# Minibinder mutations against a Comamonadaceae DUF1311 protein

The starting design is a helical minibinder of 71 residues, set against a DUF1311 domain-containing protein from Comamonadaceae.

Target sequence: MNLQKFALFAWAAALGFPSLAQPACDARADAEVDAVTREFAARSPGKGTGPAQQVWAKELHEALQAVAQRHEACRKANTPAPTAAQTQRRDGCLDANRRQFDAMDKRYQGRTLSFQEQTQWRTEQQKLLDERNACTQQK

Starting binder: MEKLKKVLKKVVKGEPSEEEIKEYFAEAFEEYKEESGDDEYTEEDFDEAWENEGWLGAMIIIYFLESKINN

The predicted pose of the binder on its target:
Amino acid sequence: MNLQKFALFAWAAALGFPSLAQPACDARADAEVDAVTREFAARSPGKGTGPAQQVWAKELHEALQAVAQRHEACRKANTPAPTAAQTQRRDGCLDANRRQFDAMDKRYQGRTLSFQEQTQWRTEQQKLLDERNACTQQK
Amino acid sequence: MEKLKKVLKKVVKGEPSEEEIKEYFAEAFEEYKEESGDDEYTEEDFDEAWENEGWLGAMIIIYFLESKINN
Repeated sequence: MNLQKFALFAWAAALGFPSLAQPACDARADAEVDAVTREFAARSPGKGTGPAQQVWAKELHEALQAVAQRHEACRKANTPAPTAAQTQRRDGCLDANRRQFDAMDKRYQGRTLSFQEQTQWRTEQQKLLDERNACTQQK
Repeated sequence: MEKLKKVLKKVVKGEPSEEEIKEYFAEAFEEYKEESGDDEYTEEDFDEAWENEGWLGAMIIIYFLESKINN
């Protein structure tokens, strides 16, 4: 049972944003971590890995996850929102890219490919993936 | 508690990858193990906890080690 792996990566995805000048958001998150850890240290169940420790750790994890969610919301609030035009252009870019993926898949669907054709297919796939990333990095 | 707080501050602010997060916790584990003098937890135990429960499992081990430093 791998509960935390799926939950953690849902909120911790790193996107390589230019995260500029968010010191207020960072300072708030730091202060919240200090407060949460202080509270949970004060009510620590002590040594062990039994049920009490697991409940405590789960509650601490949930509190820290809330800090992360508030930090992400803070960063988004302080990042200029894209205009409707920028959003439409990004969505159009992604939609065109999806159509190119579909066209590529149909050209190679159900075929036994030579080594050269497999190389061409892999090269085209990488190009389309790179173009998809460019759609999301537009200003 | 300082070392763990530093790791948690990085984690909540969206550090980029699972491997980087694991490395932060693994570094803290080794430091707390040394300071506590603990010989009950091995690197294999840490890796197993990480595989099974991620940073939740790492926090449980690290917090146990931290509690031994004061006793």

Binder helix 1 lays Leu8 and Val12 against target Leu64, while its Lys9 and Lys13 form salt bridges with target Asp34 and Asp30. Binder helix 4 presents Trp55, Leu56, Met59, Ile60 and Tyr63 to the target helix spanning Trp56 to Leu64, and its Phe64 rests on the target's loop residue Lys47.

All structures here, and all judgments of whether binding rises, falls or holds, are computed rather than measured. Each candidate mutates the working design, the best binder so far, and is compared with it.

## Lysines 9 and 13 to arginine, glutamate 18 to glutamine, glutamate 51 to methionine

After these mutations, predicted affinity is lower, and none is kept. Both arginines preserve the lysines' packing and salt bridges to target Asp34 and Asp30. Gln18 in binder helix 2 newly touches target Trp11, while position 51 in helix 3 still has no lasting contact. The contacts do not explain the decline.

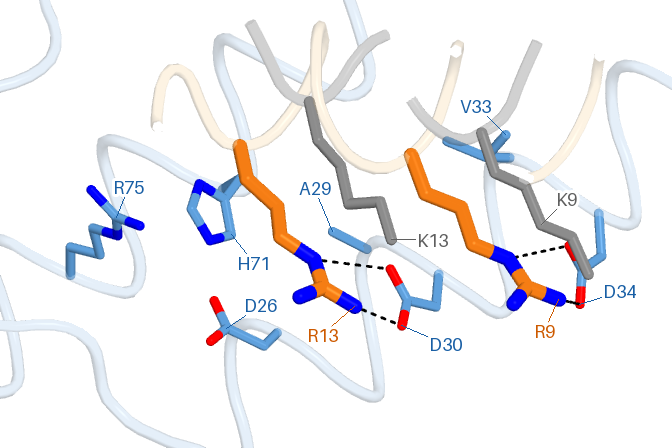
Lysines 9 and 13 to arginine near target Asp30, Asp34 and His71, with old side chains gray, new ones orange and target residues blue. In every panel, a dashed line is a polar contact in that particular model; the description keeps to bonds found in a majority of the models.

## Lysine 5 to leucine, leucine 56 to alanine, methionine 59 to leucine, tyrosine 63 to phenylalanine

With these mutations, the binder is predicted to bind more strongly, and it becomes the working design. Leu5 in helix 1 adds target Val33 to the existing Thr37 contact. In helix 4, Ala56 still meets target Ala57, and Leu59 keeps target Leu60 but gives up His61 and Leu64. Phe63 extends from target Trp56 to Thr37, Ala41 and Leu60. Binder Met1, Leu8 and Ile60 also gain contacts.

Removing a charge and a hydroxyl plausibly suits this largely nonpolar surface, though no single mutation can be credited.

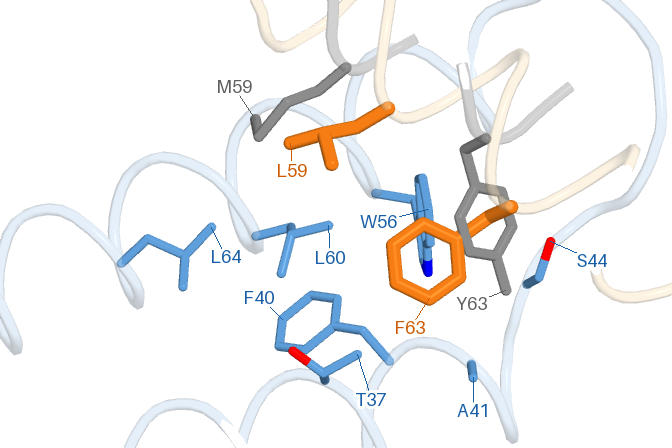
Tyrosine 63 to phenylalanine and methionine 59 to leucine, with target Thr37, Ala41, Trp56 and Leu60.

## Isoleucine 60 to leucine

This helix 4 mutation is predicted to reduce affinity and is dropped. Ile60 lies against target Gln53, Trp56 and Ala57. Leucine loses Ala57, and the binder shifts on the target. The two side chains are equal in size, so the branch position probably matters.

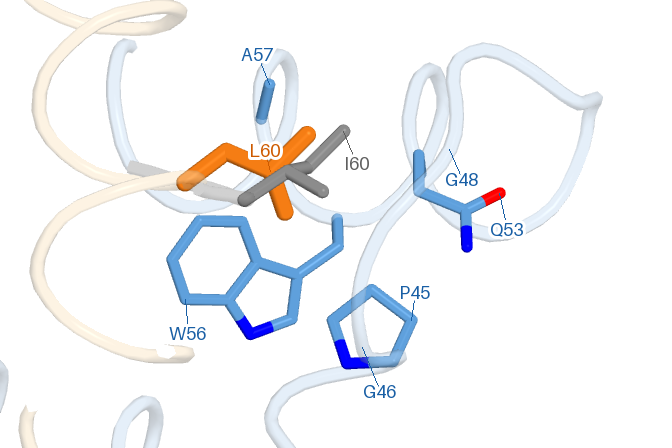
Isoleucine 60 to leucine, with target Gln53, Trp56 and Ala57.

## Glutamate 53 to leucine

The modelled complex is likely about as tight as before, so the working design stands. Glu53 in binder helix 3 only grazes target Gln54, and leucine makes no lasting contact. There seems to be little here to lose, and nothing for a hydrophobic side chain to settle against.

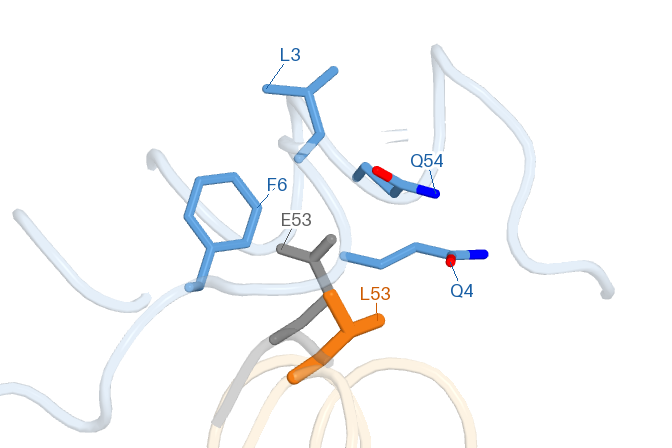
Glutamate 53 to leucine, with target Leu3, Gln4, Phe6 and Gln54.

## Leucine 59 to isoleucine

This candidate underperforms the working design in predicted binding and is set aside. Either side chain packs against target Leu60, but binder Leu8 loses target Val33 as binder Val11 picks up target Trp11. Isoleucine branches next to the backbone, which may disturb how helix 4 sits beside helix 1.

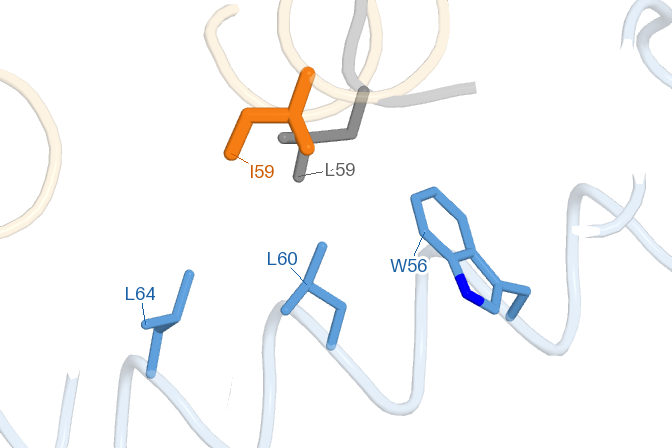
Leucine 59 to isoleucine, with target Trp56, Leu60 and Leu64.

## Glutamate 53 to aspartate

After this mutation, computed affinity is lower, so glutamate stays. The shorter acid loses the faint contact with target Gln54, and binder Phe64 leaves target Gly46. Leucine gives up Gln54 at no apparent cost, so that loss is an unlikely cause. Aspartate's poorer helix-forming tendency may be responsible.

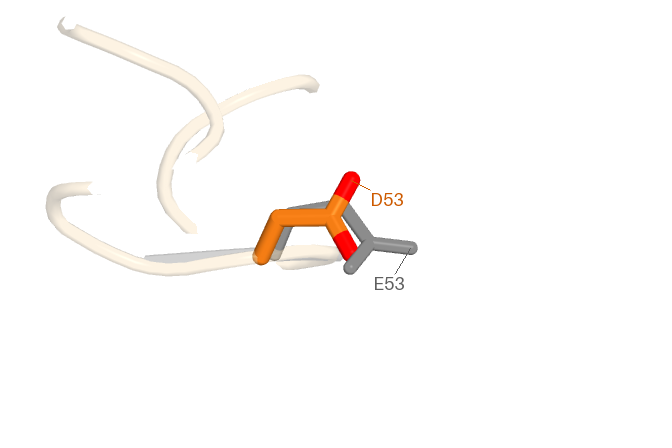
Glutamate 53 to aspartate, with the old binder laid onto the new pose and no target residue near enough to draw.

## Phenylalanine 64 to isoleucine

With isoleucine here in helix 4, the binder is expected to bind less strongly, and the mutation is dropped. The ring rests on target Gly46 and Lys47, whereas isoleucine only brushes Gly48. The pose moves, binder Glu40 and Tyr41 lose target Lys47, and binder Ile60 loses target Gln53. Isoleucine apparently gives up the hold on this loop without supplying another.

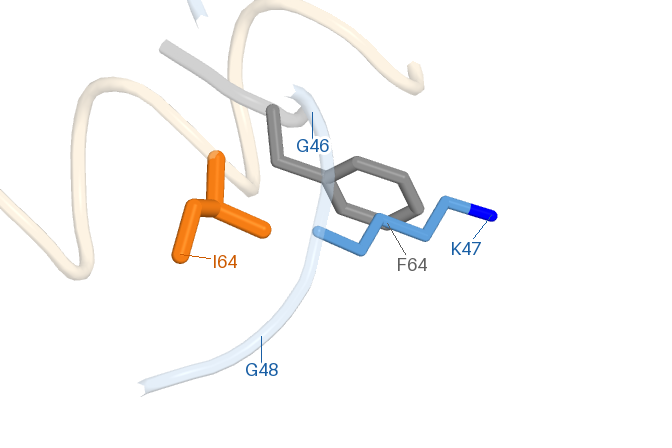
Phenylalanine 64 to isoleucine, with target Gly46, Lys47 and Gly48.

## Lysine 13 and glutamate 40 to proline, glutamate 53 to leucine, leucine 59 to alanine

This set is predicted to reduce affinity sharply and is discarded. No reliable pose emerges, so the new contacts are unknown. The prolines remove the charges that paired with target Asp30 and Lys47, and Pro13 could distort helix 1. Alanine shortens the side chain that met target Leu60. Any of these may contribute, while Leu53 alone appears neutral.

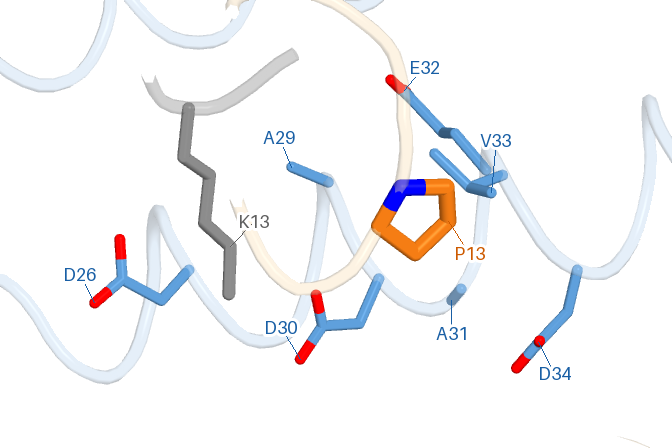
Lysine 13 to proline, laid onto the earlier pose beside target Asp26, Ala29 and Asp30.

## Glycine 14 to threonine, alanine 56 to methionine, phenylalanine 64 to asparagine, serine 67 to leucine

The modelled complex is likely far looser, and the working design is unchanged. The candidate cannot be placed on the target with confidence. Before mutation, Gly14 in helix 1 and Ser67 in helix 4 have no lasting target contact, Ala56 meets target Ala57, and Phe64 lies on the target loop. Methionine might crowd Ala57, but the four effects cannot be separated.

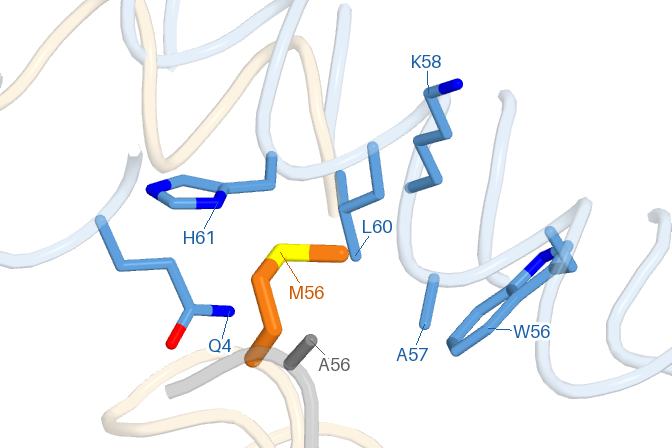
Alanine 56 to methionine, laid onto the earlier pose near target Ala57, Lys58 and His61.

## Phenylalanine 64 to asparagine

This candidate outperforms the working design in predicted binding and replaces it. Asn64 gives up target Gly46, keeps Lys47, and hydrogen-bonds to the backbone of Gly48. In helix 1, Lys13 gains packing against target Ala29 and Asp30, and Leu8 trades target Val33 for Thr37. Binder Glu40 and Tyr41 lose target Lys47.

A glycine-rich loop exposes backbone groups, which probably favors a small amide over a ring. The preceding candidate's decline therefore likely involves its other mutations.

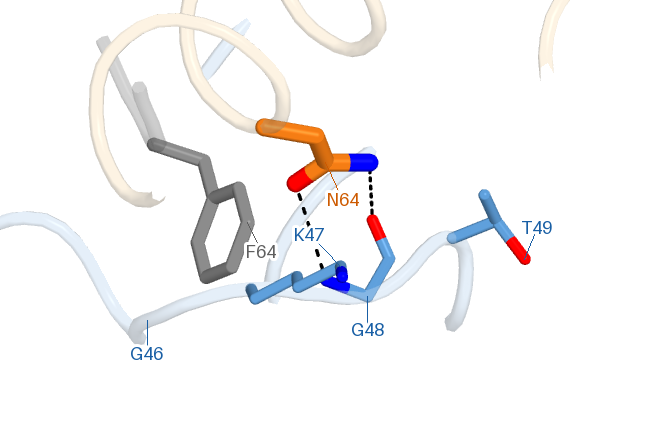
Phenylalanine 64 to asparagine, with target Gly46, Lys47, Gly48 and Thr49.

## Isoleucine 60 to valine

After this mutation, predicted affinity is lower, so isoleucine remains. In the current working design, Ile60 spans target Thr49, Gln53, Gln54 and Ala57. Valine, one carbon smaller, reaches only Thr49 and Gln53, and binder Leu5 and Lys13 also lose packing. Together with the leucine result, this suggests that both the length and the branching of isoleucine matter.

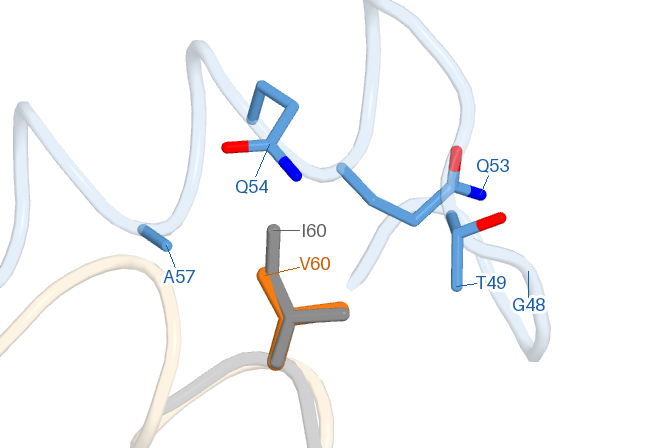
Isoleucine 60 to valine, with target Thr49, Gln53, Gln54 and Ala57.

## Tyrosine 41 to proline, glutamate 53 to alanine, isoleucine 60 to methionine, phenylalanine 63 to alanine

With these mutations, the binder is predicted to bind much less strongly, and none is kept. Pro41, in a binder loop, loses a light touch on target Thr49. Ala53 lacks the hydrogen bond that Glu53 now makes to target Gln54. Met60 retains only target Ala57, and Ala63 leaves target Ala41 and scarcely reaches Trp56.

The pose shifts, moving binder Ala56 from target Ala57 to His61 and taking binder Leu59 off target Leu60. Reduced packing along helix 4 is a plausible cause, though the blame cannot be assigned to one position.

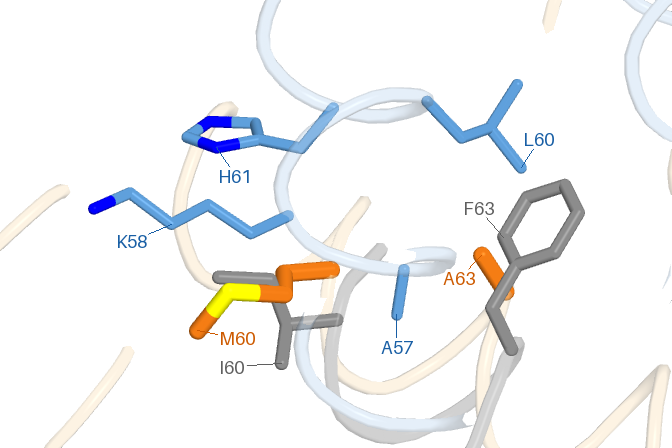
Isoleucine 60 to methionine and phenylalanine 63 to alanine near target Ala57, Leu60 and His61, with the old binder laid onto the new pose.

## Lysine 9 to glutamate

This helix 1 mutation is predicted to reduce affinity greatly and is dropped. Glutamate still packs against target Asp30 and Val33, but the salt bridge to Asp34 disappears and a negative charge now sits close to Asp30. With the packing preserved, the likely cause is attraction turning into repulsion.

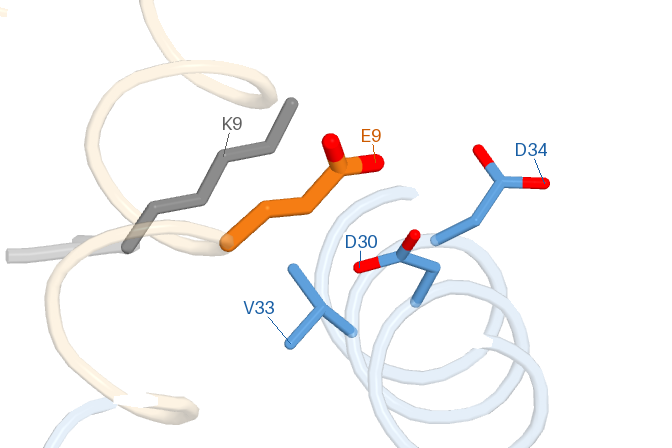
Lysine 9 to glutamate, with target Asp30, Val33 and Asp34.

## Asparagine 64 to glutamine

The modelled complex is likely much looser, so asparagine stays. Glutamine keeps the hydrogen bond to the target's Gly48 backbone but no longer packs against Lys47, and binder Ile60 loses target Thr49. The hydrogen bond alone seems insufficient. The shorter amide may make it while holding the loop close enough to pack.

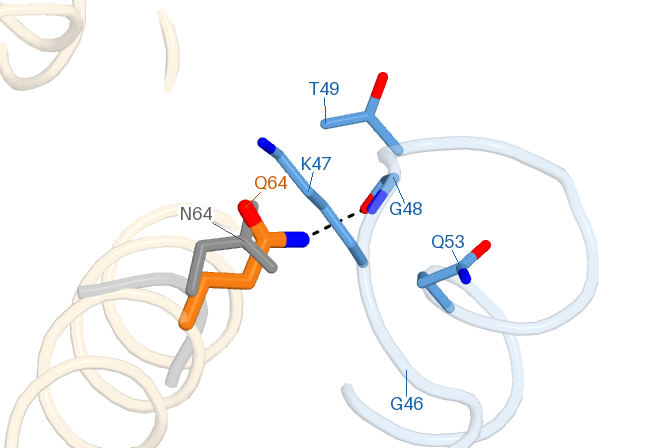
Asparagine 64 to glutamine, with target Lys47, Gly48 and Thr49.

## Phenylalanine 63 to threonine

This candidate falls far below the working design in predicted binding and is set aside. Phe63 in helix 4 bridges target Ala41 and Trp56, whereas threonine reaches only Trp56. Binder Leu5 and Leu8 also lose target Val33 and Thr37, respectively. A small polar side chain probably underfills the space between the two target helices.

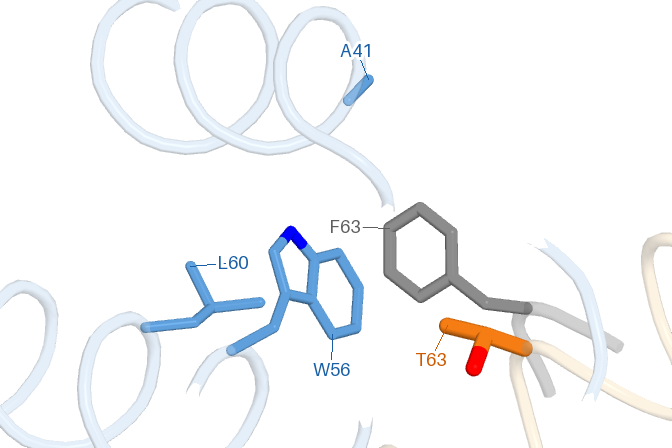
Phenylalanine 63 to threonine, with target Ala41, Trp56 and Leu60.

## Lysine 68 to glutamate

After this mutation, predicted affinity is higher, and the candidate becomes the working design. Lys68, near the end of helix 4, only skims target Lys47, whereas glutamate forms a salt bridge with it. Replacing a like charge with an opposite one probably accounts for the gain.

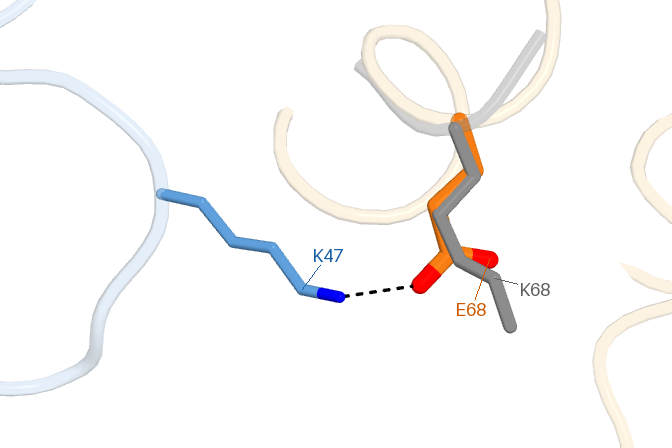
Lysine 68 to glutamate, with target Lys47.

## The resulting design

The best design overall carries Leu5, Ala56, Leu59, Phe63, Asn64 and Glu68 in place of the starting residues. It is predicted to bind far better than the starting design, and its interface is modelled with confidence.

Final binder: MEKLLKVLKKVVKGEPSEEEIKEYFAEAFEEYKEESGDDEYTEEDFDEAWENEGWAGALIIIFNLESEINN

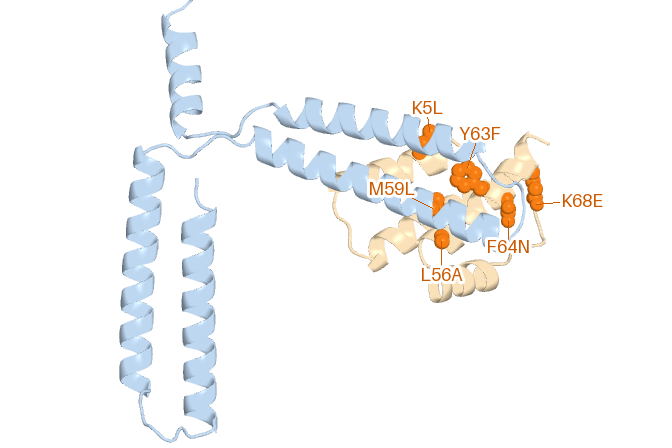
The whole final complex, with the target pale blue, the binder pale orange and side chains that differ from the start as orange spheres.

## What the target wants from a binder

The predictions favor a nonpolar center with matched charges at its edges. On binder helix 1, Leu5, Leu8 and Val12 cover target Val33, Thr37, Leu64, Val67 and Ala68. Positive side chains at binder positions 9 and 13 pair with target Asp34 and Asp30, with the clearest evidence at position 9.

On helix 4, Trp55 covers target His61 and Leu64, and Ala56 meets target Ala57, though neither is tested alone. Shape matters nearby: the predictions prefer leucine to isoleucine at 59, isoleucine to leucine or valine at 60, and phenylalanine's large ring to threonine at 63. The target's loop favors asparagine at binder position 64, which both packs on Lys47 and bonds to the Gly48 backbone, and an acid at 68 to pair with Lys47.

The computed results argue against a negative charge at binder position 9, aspartate at 53, and isoleucine or glutamine at 64. Proline appears only in sets of mutations that fare badly, so its own effect is unresolved. Binder Glu15 remains close to target Glu72, a like-charge pairing whose cost is untested.